Recognizing a Bordetella DUF1488 protein with an antibody Fv

A surface that mixes charged side chains, exposed backbone and small nonpolar groups poses a problem of compensation: a binder must cover the nonpolar parts while making up for the water it strips from the polar ones. The target here, a DUF1488 family protein from Bordetella, presents such a surface across its strands and adjoining loops.

Target sequence: MFDETARFSPNPKGVAFAFDDRGGDPCVGWVSVDALAELMGKDLSQSEALAAYEKHFCRIHAIVERKISVSQGSRVFVEDLFGA

Starting antibody Fv: VH: EVQLQESGPSLVKPSQTLSLTCSVTGDSVTSGYWSWIRKFPGNKLEYMGYIDSDGDTFYHPSLKSRISITRDTSKNQYYLQLNSVTTEDTATYYCARISKNYWGQGTSVTVSS VL: DIVLTQSPATLSVTPGDSVSLSCRASQSVSDRLHWYQQKSHESPRLLIKYASTSLSGIPSRFSGSGSGTDFTLSINSVETEDFGMYFCQQVYNLSWTFGGGTKLEIK

All structures and binding outcomes here are computed predictions, not measurements. Residues are numbered sequentially along each chain, not by an antibody convention.

In the starting model, light-chain CDR3 lies against target strand residues Ala16 to Ala18 and Pro26 to Val28. Heavy-chain CDR2 reaches the target loop from Gln72 to Arg75, and binder arginines pair with target Asp20 and Asp25. Each mutant is made from, and compared with, the best design so far, called the parent sequence.

The first mutant is heavy-chain F58R+I98K. Phe58, in CDR2, rests against target Val28, while Ile98, in CDR3, has no lasting contact. Predicted binding is worse than that of the parent sequence. The model finds no reliable pose, so contacts cannot explain the result, although replacing hydrophobic side chains with charged ones may disturb packing.

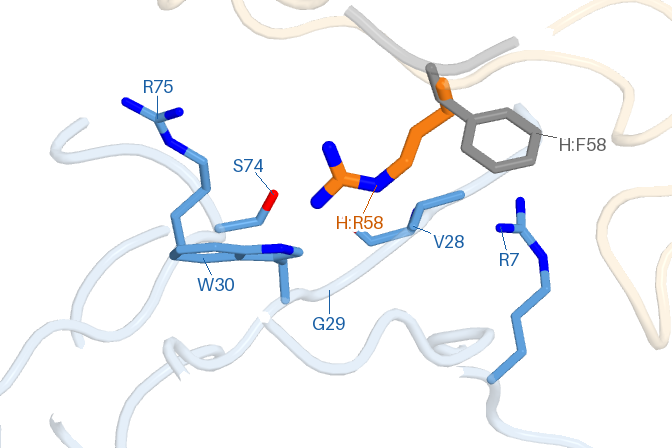
Heavy-chain F58R is overlaid on the parent's pose, with the old side chain gray, the new one orange and target residues, including Val28 and Arg75, blue. Dashes in these pictures mark polar contacts in a single prediction; the text follows the consensus of the predictions, so the two can differ.

Heavy-chain F58L + light-chain L94F alters the same phenylalanine together with the CDR3 leucine that lies against target Arg7, Ala16, Phe17, Ala18 and Val28. The pair is predicted to be affinity-reducing. Its placement on the target is uncertain, and neither swap can be blamed alone.

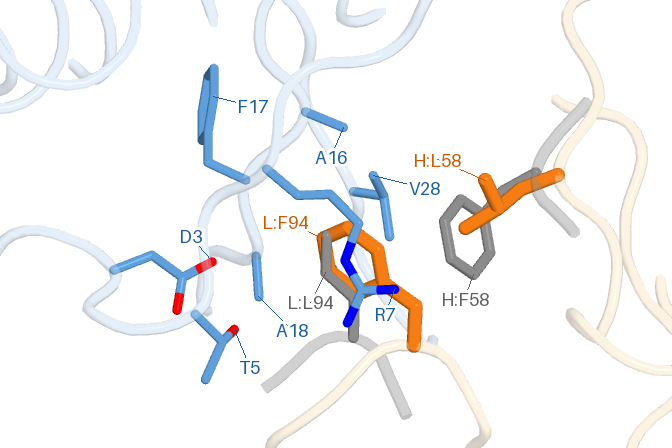
Light-chain L94F and heavy-chain F58L are shown with target Arg7, Ala16, Phe17, Ala18 and Val28.

Heavy-chain Y50W+I98E replaces the CDR2 tyrosine that hydrogen-bonds to the backbone of target Val28, along with the noncontacting Ile98. The computed result is a setback. No dependable pose emerges, but tryptophan is bulkier and lacks a hydroxyl, so it may fail to keep that bond.

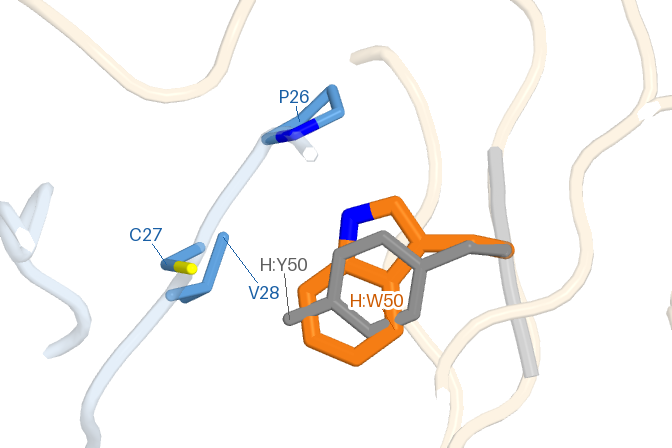
Heavy-chain Y50W is overlaid on the parent's pose beside target Pro26, Cys27 and Val28.

In light-chain R32Y+W96I, the outgoing CDR1 arginine forms a salt bridge with target Asp20, and the CDR3 tryptophan covers target Pro26, Cys27 and Val28. This is a predicted loss for binding. The geometry is again unresolved; the missing charge, the missing ring or both could be responsible.

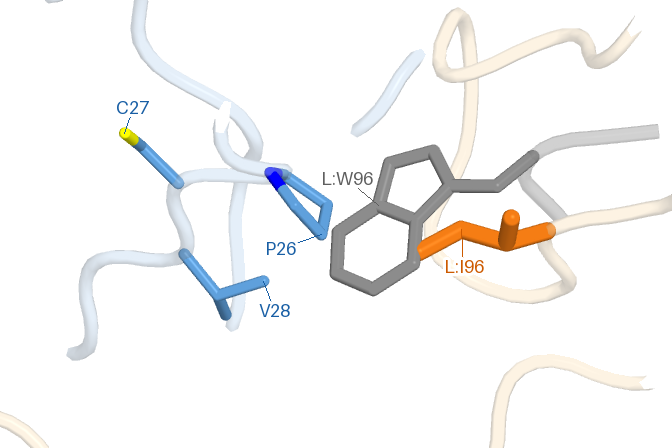
Light-chain W96I is shown with target Pro26, Cys27 and Val28.

Heavy-chain D54T changes a CDR2 aspartate that touches target Gln72 and hydrogen-bonds to the backbone of Gly73. In this mutant, the modelled hold on the target is stronger. Thr54 keeps the Gln72 contact without the hydrogen bond, and the benefit may come from placing a neutral group, cheaper to desolvate, against the loop. The swap enters the parent sequence.

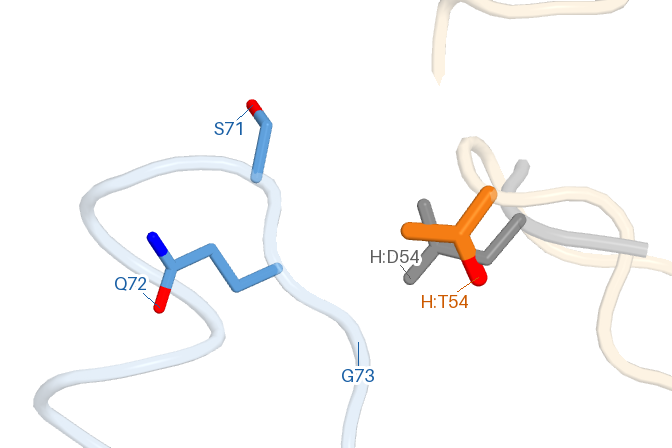
Heavy-chain D54T is shown with target Ser71, Gln72 and Gly73.

Heavy-chain S99T + light-chain L94W enlarges a CDR3 serine, which touches target Gly23 and hydrogen-bonds to Asp25, and the leucine lying across the target strands. Binding is predicted to be far worse than the parent's. With no trustworthy pose, crowding at either position is only a conjecture.

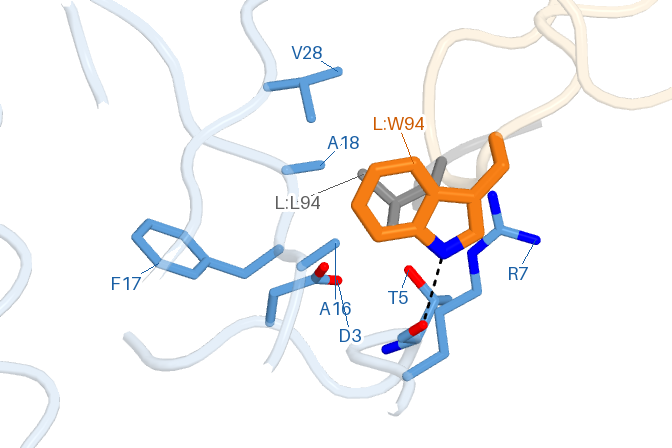
Light-chain L94W is shown with target Arg7, Ala16, Phe17, Ala18 and Val28.

Heavy-chain T54S + light-chain N93G trims the threonine beside target Gln72 and the CDR3 asparagine resting on target Thr5. The calculation classes the pair as affinity-enhancing. Ser54 keeps its contact and restores the bond to target Gly73, while Gly93 only grazes target Thr5 and Ala18. Heavy-chain Tyr33 gains packing and a hydrogen bond with target Asp21, and heavy-chain Asp56 bonds to the backbone of target Ser74. Smaller residues may let the loops settle closer, though the credit cannot be divided. Both swaps are carried forward.

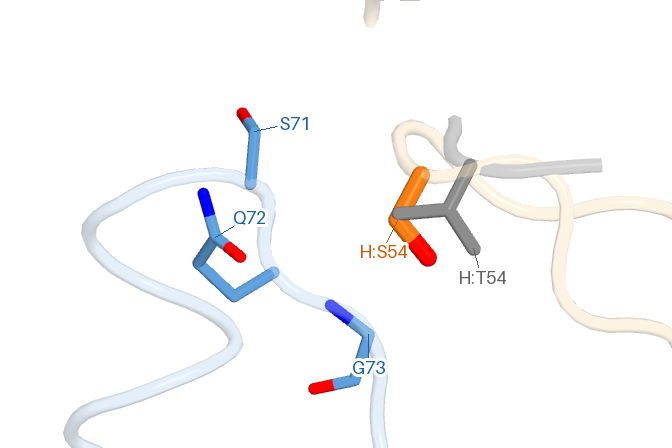
Heavy-chain T54S is shown with target Ser71, Gln72 and Gly73.

Heavy-chain Y50I+R97L removes the tyrosine that now touches target Cys27 as well as bonding to Val28, and a CDR3 arginine that now only brushes target Asp25. The prediction is a large setback. Ile50 scarcely reaches target Asp25 and Pro26, and Leu97 stays marginal. Contacts appear elsewhere, but the hydrogen bonds to target Val28, Asp21 and Gly73 disappear. Loss of the tyrosine is the likelier cause, consistent with the earlier mutant carrying tryptophan there.

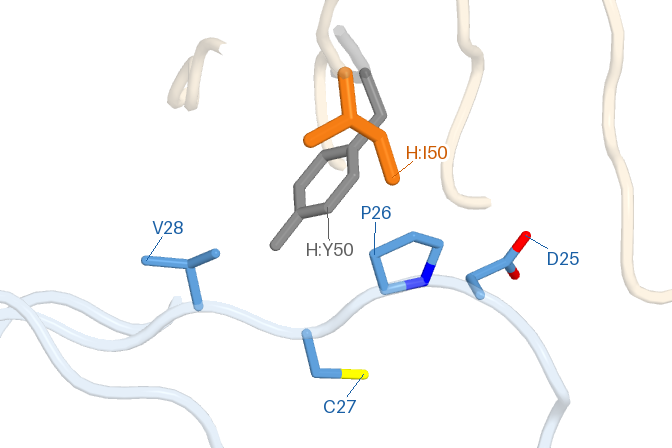
Heavy-chain Y50I is shown with target Asp25, Pro26, Cys27 and Val28.

Heavy-chain R97W + light-chain L94F puts aromatic rings in place of that marginal arginine and the leucine on the target strands. The pair is predicted to be roughly binding-neutral, and the parent sequence stays. Trp97 hydrogen-bonds to target Asp25, and Phe94 keeps the leucine's partners except target Ala18. Light-chain Tyr92 reaches target Glu4, but bonds to target Asp21 and Ser74 are lost, so gains and losses may cancel.

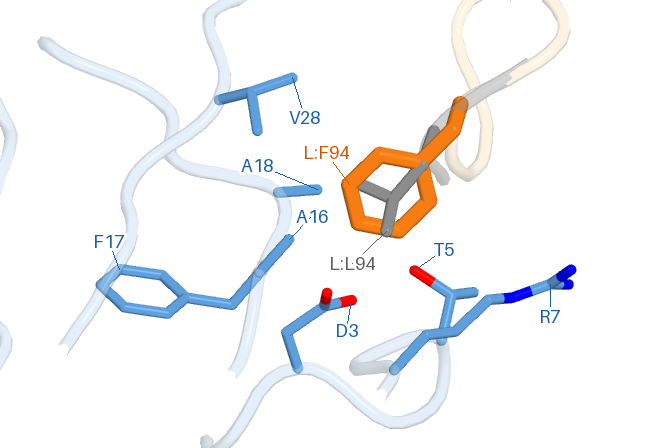
Light-chain L94F is shown with target Arg7, Ala16, Phe17, Ala18 and Val28.

Heavy-chain R97N + light-chain Y50L changes the arginine near target Asp25 and a CDR2 tyrosine that hydrogen-bonds to target Asp20 and the backbone of Gly24. The mutant's computed hold is stronger. Asn97 makes no persistent contact and Leu50 merely skims target Gly24 and Pro26, but light-chain Lys49, in the framework, gains a salt bridge with target Asp25. Removing a bulky neighbour and a competing positive charge may free the lysine to pair. Both swaps join the parent sequence.

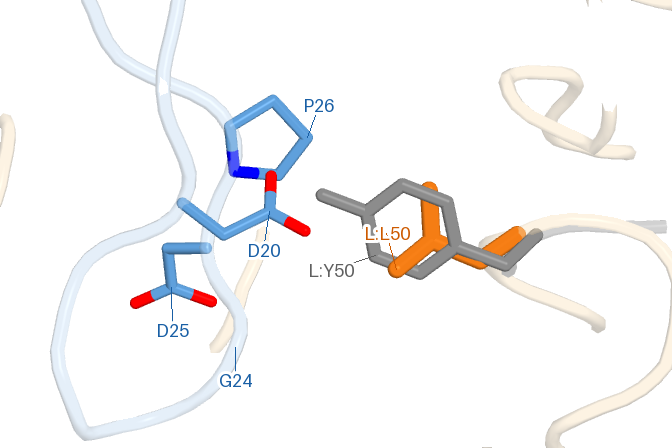
Light-chain Y50L is shown with target Asp20, Gly24, Asp25 and Pro26.

Light-chain K49Q+Y92R replaces that bridging lysine and a CDR3 tyrosine lying against target Thr5. Expected binding is far worse than that of the parent sequence. Gln49 only brushes target Gly24, while Arg92 keeps the Thr5 contact and pairs with target Glu4. The new salt bridge apparently cannot make up for losing the one to Asp25, the tyrosine ring or both.

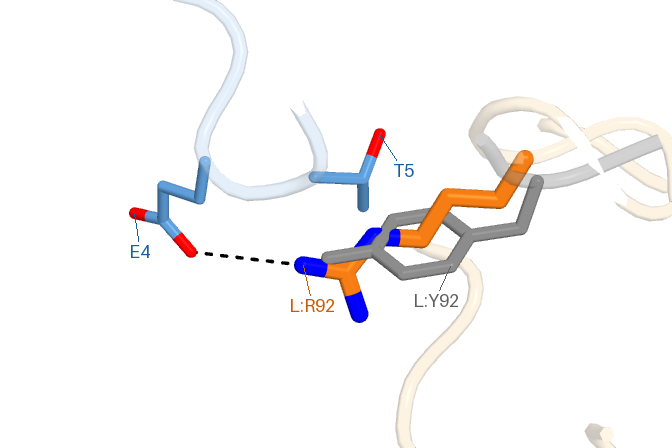
Light-chain Y92R is shown with target Glu4 and Thr5.

Light-chain G93N+W96L restores asparagine where glycine grazes target Thr5 and Ala18, and replaces the tryptophan over target Pro26 and Cys27. The pair is computed to be strongly affinity-reducing. Asn93 rests on Thr5 again, but Leu96 reaches only Pro26. Heavy-chain Tyr50 also loses target Cys27, and heavy-chain Tyr33 loses target Asp21, suggesting that the broad indole, perhaps with the glycine, helps seat both chains.

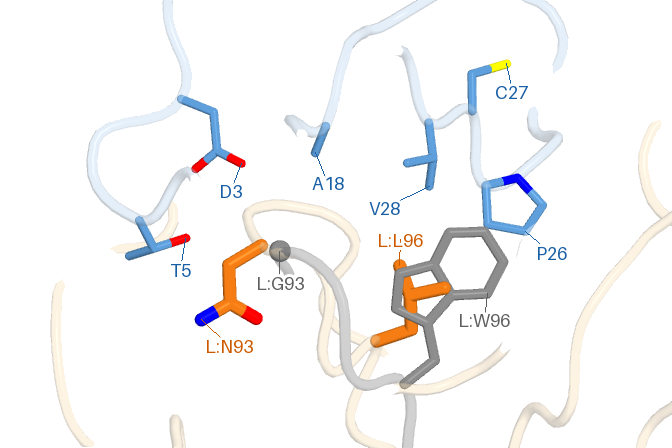
Light-chain G93N+W96L is shown with target Thr5, Ala18, Pro26 and Cys27.

Light-chain L94A+W96I shrinks both the leucine spanning the target strands and the tryptophan over target Pro26 and Cys27. The modelled outcome is a major setback. Ala94 retains only target Val28, and Ile96 only Pro26. Heavy-chain Ser99 picks up target Gly24 and Asp25, but this probably cannot repay the lost nonpolar packing.

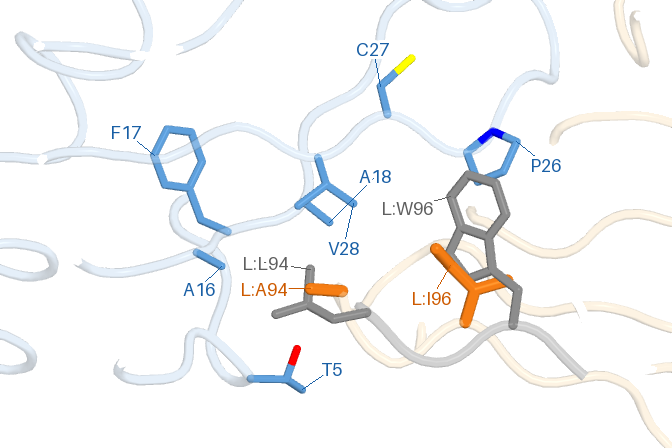
Light-chain L94A+W96I is shown with target Ala16 to Ala18 and Pro26 to Val28.

Heavy-chain F58Y + light-chain R32K makes conservative swaps at the phenylalanine on target Val28 and the arginine paired with target Asp20. The result is a predicted loss for binding. Tyr58 and Lys32 preserve those interactions, so the contacts do not explain the decline.

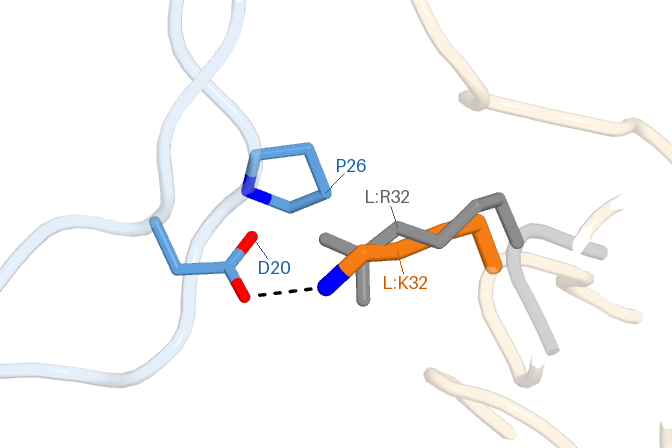
Light-chain R32K is shown with target Asp20 and Pro26.

Light-chain L94I+W96T puts beta-branched residues in place of the leucine on the target strands and the tryptophan on target Pro26 and Cys27. The predicted hold is much weaker. Ile94 loses target Arg7 and Ala18, Thr96 loses target Cys27, and the heavy-chain bonds to target Asp21 and Ser74 vanish. Every mutant with a smaller residue at light-chain position 96 fares worse, which points to the indole, although none changes it alone.

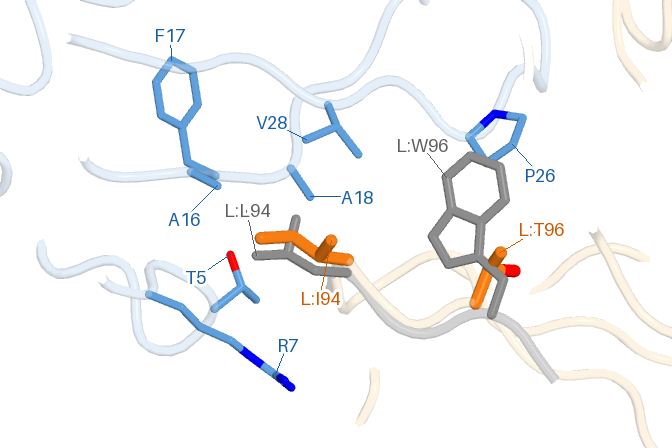
Light-chain L94I+W96T is shown with target Arg7, Ala16 to Ala18, Pro26 and Val28.

The best design carries heavy-chain D54S+R97N and light-chain Y50L+N93G. It is predicted to bind far better than the start, with a confidently modelled interface.

Final sequence: VH: EVQLQESGPSLVKPSQTLSLTCSVTGDSVTSGYWSWIRKFPGNKLEYMGYIDSSGDTFYHPSLKSRISITRDTSKNQYYLQLNSVTTEDTATYYCANISKNYWGQGTSVTVSS VL: DIVLTQSPATLSVTPGDSVSLSCRASQSVSDRLHWYQQKSHESPRLLIKLASTSLSGIPSRFSGSGSGTDFTLSINSVETEDFGMYFCQQVYGLSWTFGGGTKLEIK

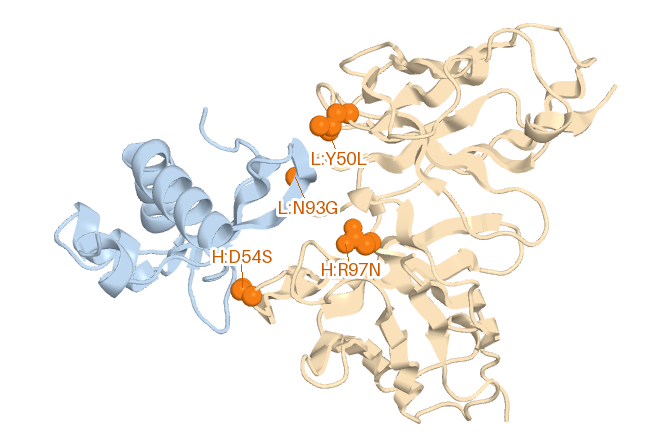
The final complex shows the target in pale blue and the binder in pale orange, with side chains that differ from the start as orange spheres.

For this target, the predictions favor a nonpolar centre: light-chain Leu94 across the strands, a broad ring such as light-chain Trp96 over target Pro26 and Cys27, and heavy-chain Phe58 on target Val28. Heavy-chain Tyr50 and Tyr33 combine packing with hydrogen bonds to the target's Val28 backbone and Asp21, respectively. Around this centre, the favored arrangement pairs light-chain Arg32 with target Asp20 and light-chain Lys49 with target Asp25, and sets a small, neutral hydroxyl side chain at heavy-chain 54 beside target Gln72. Smaller residues at light-chain 50 and 93 and heavy-chain 97 are also favored, on the evidence of paired swaps.

The predictions argue against shrinking light-chain Trp96, replacing heavy-chain Tyr50 or Phe58, or giving up the partners of target Asp20 and Asp25. At light-chain 94, phenylalanine is tolerated in one pairing, but no mutant that replaces the leucine improves computed binding.